Our target is the transcription elongation factor GreAB from Sphingomonadales. The site is a largely hydrophobic helical face near its N-terminus, together with a neighbouring stretch of strand and loop.

Here is the target: METISQAALAESLSGIWSALHDDAPFAISDGELHYLRGIALSLDDDIVSHMLLKKIRLAEVHDAGSLASVVTMNSFVEYRFDGGEKRFRQLVHPTSSNAGYGLSVGSLEGAGLLAMRSGQTILWPNAHGTLADLHVLHVESRAGPGVGRRHIADGGNV

And here is our starting minibinder, 64 residues in three helices: MRKYSTLDEIIELVKELLGTGSPYTAALAKELLYAYFNKQGEEFRSLSRDEKIKKVKEVIERLR

Computed backbone of the complex, before any changes:
């Protein structure tokens, strides 16, 4: 019996996941596209890396001003996963040390939230390999050009 | 124990062919293929066993 590499297996599994979501309304900023792709390629977990790359590939690319309700880097997200209680996390870079609310975009759950819109539900793998509903209730995007800025000083980070 | 679904049998065969390296990836493969073919609905469920096997193999080959 032939075996395939872990990377080839991750490619096949993420491909199937992508086919299940080929019309999902994922969105990302054209300014973050290269950055997000770089993060995905840097991850040690082949499943998470390939799942994230497929999600980025499915996403519609938008100008930054149209992404108010989309989960982007540093967004605060209220969501449900696997039929549980509401969760409230901030999507952060894998190397961030944001205790409390921080959820790495390089984690399986964090990769699931990226590019989702408020109100969207997708099928996403949990820690046991079961596909579960991931549902975003609310997104508070971090400030940028043309977006609300509740937590950032004016003029300094635009 | 006997399986009641031809789809479950095909999924088990496909998992063996993929050569999954961990319990997690085996579980995920089963879940993804099951979800994929359930989305096909009655069209897939009405196929003969041989036709189902052919469709599953085609999906595996196309998505590699």
């Amino acid at each position: 019996m032939e075996t395939i590499s872990q990377a080839a297996l991750a490619e096949s599994l993420s491909g199937i996941w992508s086919a299940l979501h080929d019309d999902a309304p994922f969105a990302i900023s054209d300014g973050e596209l290269h950055y997000l792709r770089g993060i995905a390629l840097s991850l040690d977990d082949d499943i998470v890396s390939h799942m994230l790359l497929k999600k980025i590939r499915l996403a519609e690319v938008h100008d930054a001003g149209s992404l108010a309700s989309v989960v982007t880097m540093n967004s605060f997200v209220e969501y449900r996963f696997d039929g549980g209680e509401k969760r409230f996390r901030q999507l952060v870079h894998p190397t961030s040390s944001n205790a409390g609310y921080g959820l790495s975009v390089g984690s399986l759950e964090g990769a699931g939230l990226l590019a989702m819109r408020s109100g969207q539900t997708i099928l996403w793998p949990n820690a046991h390999g079961t596909l579960a509903d991931l549902h975003v209730l609310h997104v508070e995007s971090r400030a940028g050009p043309g977006v609300g800025r509740r937590h950032i000083a004016d003029g300094g980070n635009v | 124990m006997r399986k009641y679904s031809t789809l479950d049998e095909i999924i088990e065969l496909v998992k063996e062919l993929l050569g999954t390296g961990s319990p997690y990836t085996a579980a995920l493969a089963k879940e993804l293929l099951y979800a994929y073919f359930n989305k096909q609905g009655e069209e897939f469920r009405s196929l003969s066993r041989d036709e189902k096997i052919k469709k599953v193999k085609e999906v595996i080959e196309r998505l590699r």

All the structures we discuss are computed, and the outcomes come from scoring their interfaces, with nothing measured.

At the start, binder L18, T20 and T25 gather around target L9. On the binder's second helix, L32 sits among target L13, I16, W17 and L131, while Y24 and E31 hydrogen-bond to the target's backbone. On the third, L63 rests against target G15 and I16. We compare each mutant with the parent, the best design so far, and substitutions are always in the binder.

We begin with G21S/T25V/L32F/A35F, which ranks lower than the parent. F32 keeps the leucine's partners and adds target M51, and F35 extends from target L20 to L123 and L131. But binder L28 loses target L13. The added bulk may disturb the packing nearby, though we cannot single out a substitution.

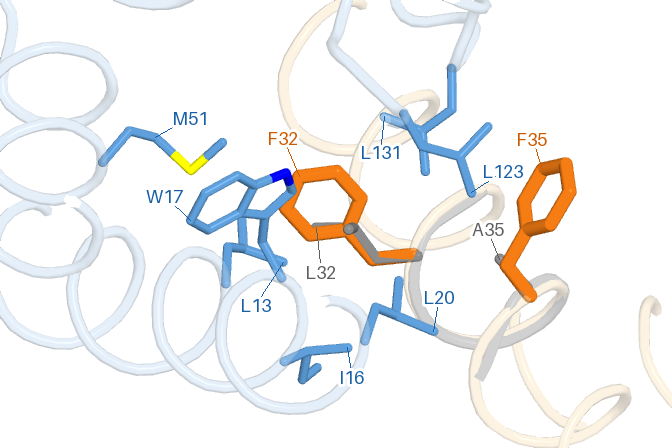
L32F and A35F among target L13, W17, L20, M51, L123 and L131, with old side chains gray, new ones orange and target residues blue. These views use one predicted model apiece and draw its polar contacts as dashes; the text counts only contacts that most of the models share.

With A29P/L63G, predicted binding is far weaker, and no reliable complex emerges. A29 only grazes target L13, but proline there could disrupt the second helix. Glycine, meanwhile, removes the side chain covering target G15 and I16. Either could be responsible.

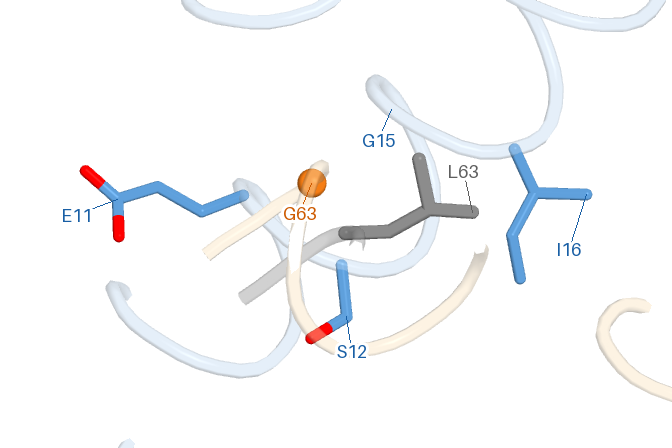
L63G beside target E11, S12, G15 and I16.

G21L/L32W ranks far lower, and its placement on the target is uncertain. Tryptophan may be too large for the hollow that binder L32 fills. G21 has no steady target contact, but its loop may need glycine's flexibility.

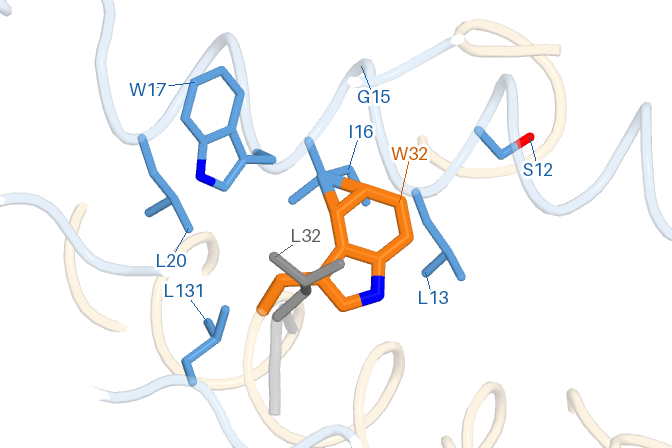
L32W with target L13, I16, W17 and L131.

Next, E16R/A29L/E31L/L63I is expected to be a much weaker binder. We have no trustworthy pose to inspect, but a leucine side chain cannot make the hydrogen bond that E31 forms with the backbone of target L131. That is one plausible cause among four substitutions.

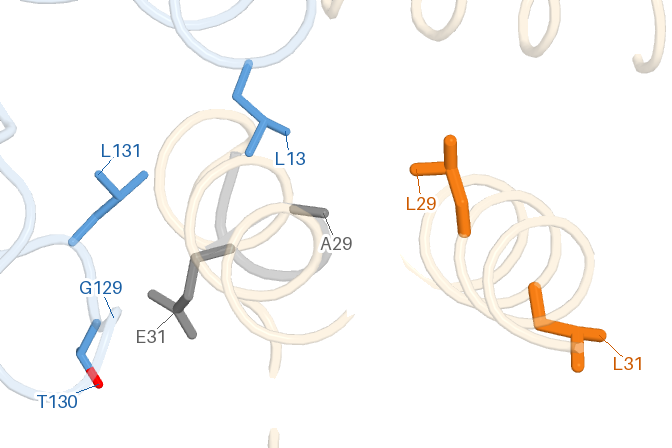
E31L and A29L, laid onto the parent's pose, near target L13, G129, T130 and L131.

L18M/A35Y ranks about level with the parent, which we keep. Methionine lies against target L9 just as leucine does, and tyrosine reaches beyond target L20 to L123 and L131. So touching more of the target need not improve a design.

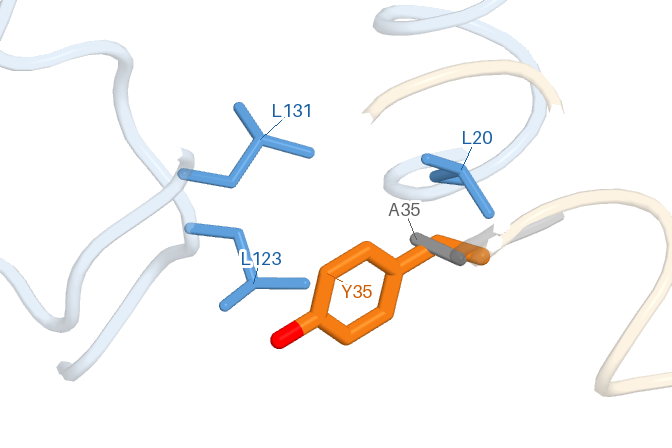
A35Y beside target L20, L123 and L131.

L18F/Q40F/I60L is expected to enhance affinity, and it becomes the parent. F18 keeps target L9 and adds I4. Two previously unengaged positions join in: F40 meets target A19, and L60 touches target S12 and hydrogen-bonds to it through the binder's backbone. Other contacts shift, with binder A29, K39 and R64 picking up target L13, L20 and E11, respectively. Broader coverage of the target helix probably helps, but the credit belongs to the set.

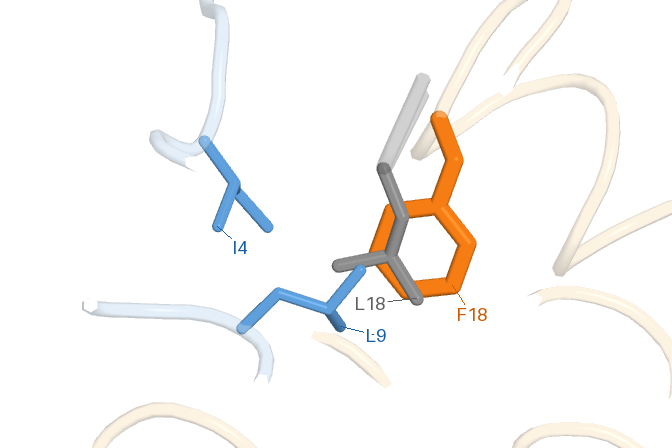
L18F with target I4 and L9, the old binder laid onto the new pose.

Y24S, a single substitution, is inferior by the score. The tyrosine lies against target I47, A127, H128 and G129 and hydrogen-bonds to the backbone of target N126. Serine merely brushes G129, and binder E31 also loses its bond to target L131. Apparently the hydroxyl needs the ring's reach and surface to hold this loop.

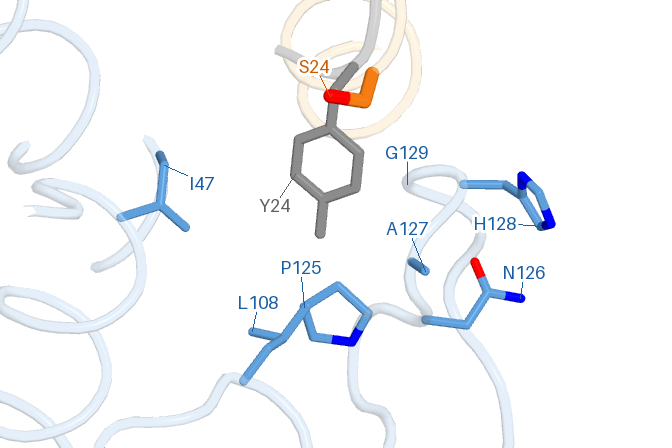
Y24S with target I47 and the stretch from P125 to G129.

For E31N/L60R/L63M/R64S, predicted binding is weaker. At position 31, the hydrogen bond moves from target L131 to G129. R60 hardly reaches target S12, losing the backbone bond, and S64 lets go of target E11. M63 preserves the leucine's contacts, so the other three look the likelier causes.

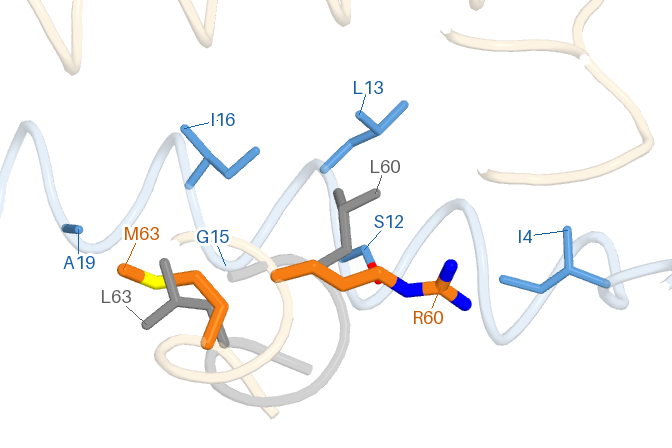
L63M and L60R near target I4, S12, G15 and I16.

L33Q/R64V is expected to reduce affinity sharply, and it yields no dependable pose. In the parent, L33 lies against target I16, and R64 against target E11. Glutamine puts a polar group into a hydrophobic contact, while valine removes a positive charge beside a glutamate. Both could hurt.

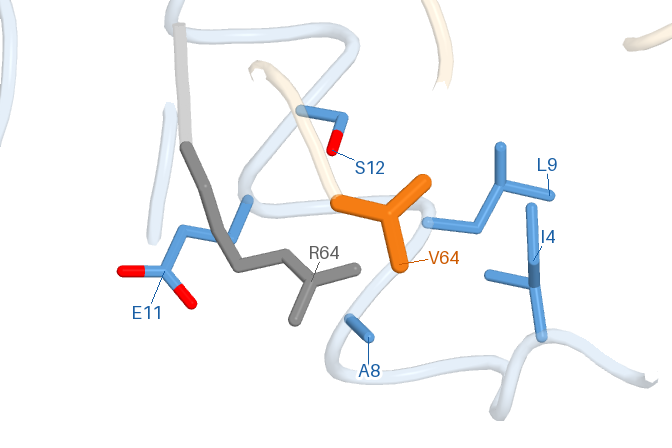
R64V, laid onto the parent's pose, near target A8, E11 and S12.

L28V/R64N ranks lower. L28 reaches target I47 and P125, whereas the shorter valine touches G129 instead. N64 keeps target E11 and adds S12. That points, tentatively, to the hydrophobic packing lost at position 28.

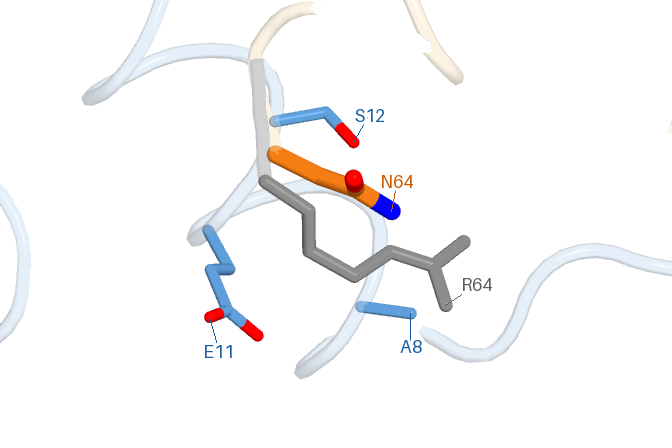
R64N beside target A8, E11 and S12.

L28Q/L32F is far inferior by the score, with no convincing placement on the target. Glutamine brings an amide to the nonpolar patch of target I47 and P125, and phenylalanine may crowd the hollow beside target W17. We cannot separate the two effects.

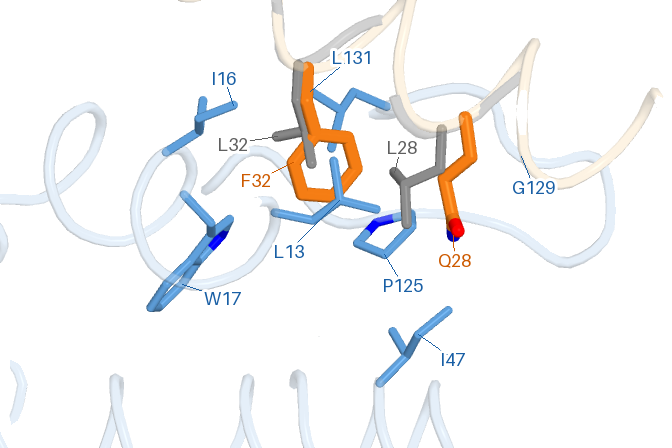
L32F and L28Q among target L13, I16, W17, I47, P125 and L131.

With L32Y/K57E, we expect a much weaker binder. Position 57 has no steady target contact before or after. Tyrosine, like phenylalanine earlier, reaches target M51, but binder A29 comes away from target L13, and L60 loses its packing against target S12. Again, a ring at 32 seems to cost contacts elsewhere.

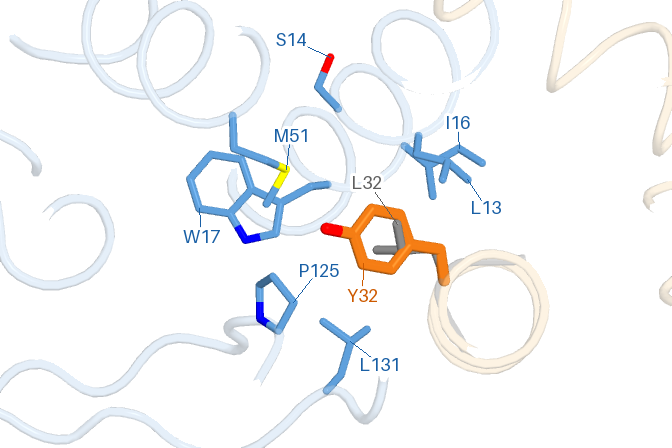
L32Y among target L13, I16, W17, M51 and L131.

S5A/T6V/T25E/L63Y is superior by the score, and we carry all four forward. Y63 keeps target G15 and I16 and spreads to S12 and A19. The small target side chains along this face plausibly leave room for a flat ring. Binder positions 5 and 6 stay off the interface, and E25 touches target L9 as threonine does. Binder L28 regains target L13, while L33 and R64 lose their contacts. The tyrosine is an attractive explanation, but it is not tested alone.

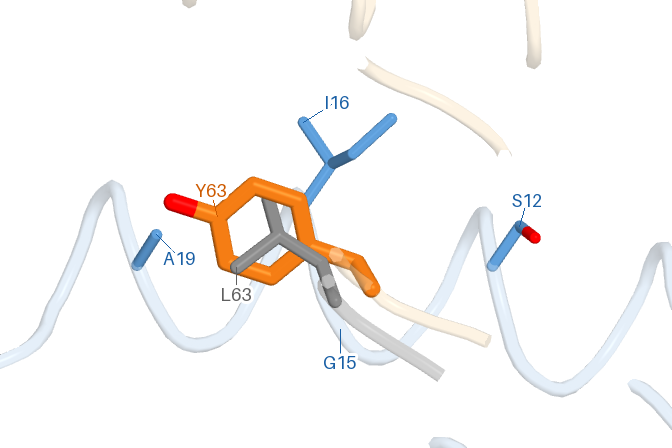
L63Y with target S12, G15, I16 and A19.

L32A makes predicted binding far weaker, leaving no reliable complex. Here we can assign the effect to one position. A methyl group presumably cannot fill the space that leucine occupies between target L13, I16, W17 and L131.

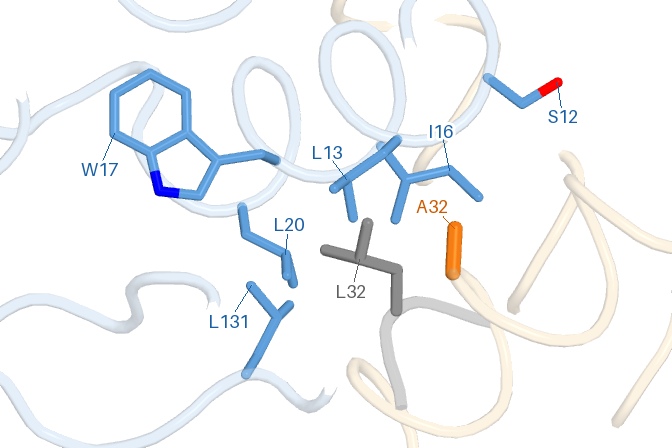
L32A among target L13, I16, W17 and L131.

V14L/E31S is expected to be a stronger binder and takes over as parent. The longer L14 reaches target L9, where valine has no steady contact. S31 retains glutamate's contacts with target T130 and L131, including the backbone hydrogen bond, so that bond needs no charge. Binder F18 trades target I4 for A8, S12 and a backbone bond to S5, while A29 and L60 lose some packing. A better seating of the first helix may contribute.

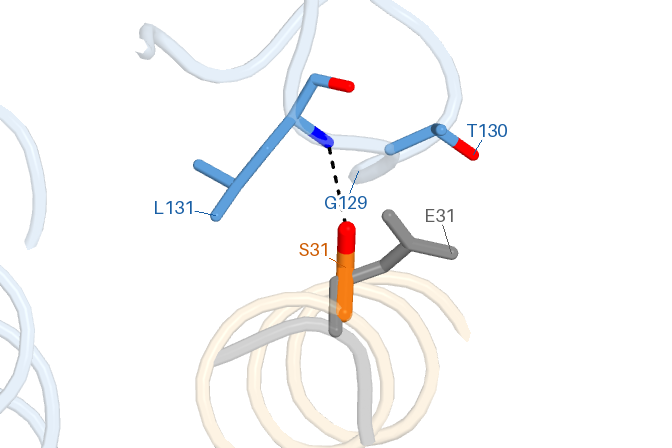
E31S beside target G129, T130 and L131.

I11P ranks higher, and we keep it. Neither residue makes steady contact with the target. Elsewhere, binder L33 regains target I16, and Y63 loses a backbone-to-backbone bond with target S12. Proline may subtly reshape the first helix, but the contacts do not really explain this result.

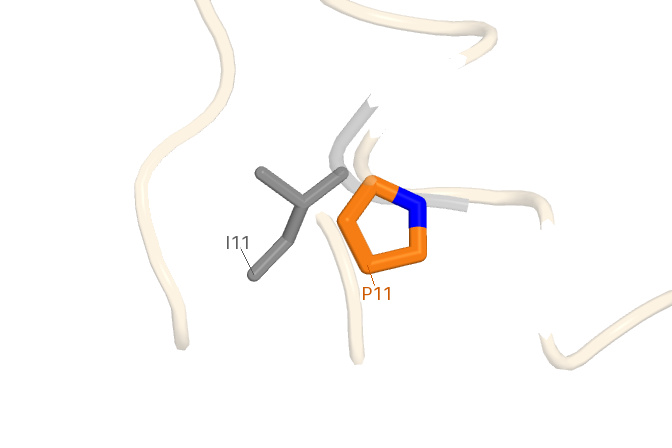
I11P in the binder, with no target residue close enough to draw.

That mutant is our best design overall. It ranks far above the start, has a confidently predicted interface, and carries S5A/T6V/I11P/V14L/L18F/T25E/E31S/Q40F/I60L/L63Y.

Here is its sequence: MRKYAVLDEIPELLKELFGTGSPYEAALAKSLLYAYFNKFGEEFRSLSRDEKIKKVKEVLERYR

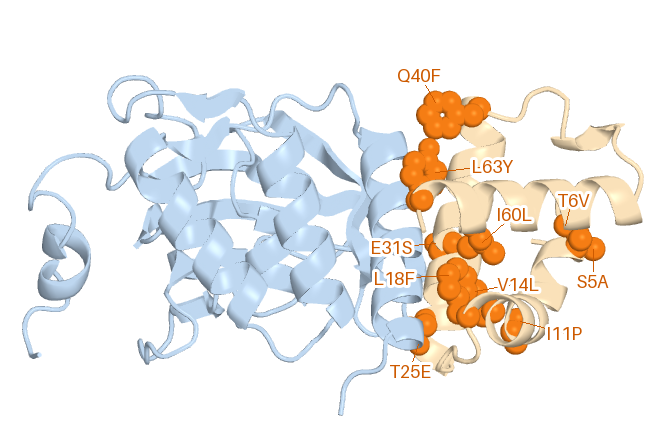
The whole final complex, target pale blue and binder pale orange, with side chains that differ from the start as orange spheres.

So what does this target want? At the centre, the predictions favor leucine at binder position 32, among target L13, I16, W17 and L131. Alanine there ranks far lower, and every mutant with an aromatic there also loses ground, though always alongside other substitutions. Leucines at 28 and 33 extend that hydrophobic centre.

Along the target's strand and loop, the predictions favor side chains that bond to its backbone: tyrosine at binder position 24 for target N126, and a polar residue at 31, where serine is enough, for target L131. Along the target helix, they favor broad coverage, acquired here in groups: binder L14 and F18 around target L9, F40 and Y63 near target A19, and L60 with its backbone bonded to target S12.

They argue against polar replacements in the hydrophobic centre, against trimming positions 24, 28 or 63, and possibly against proline within the second helix. In these models, the place for added aromatic bulk is the rim of the interface, with the centre left to leucine.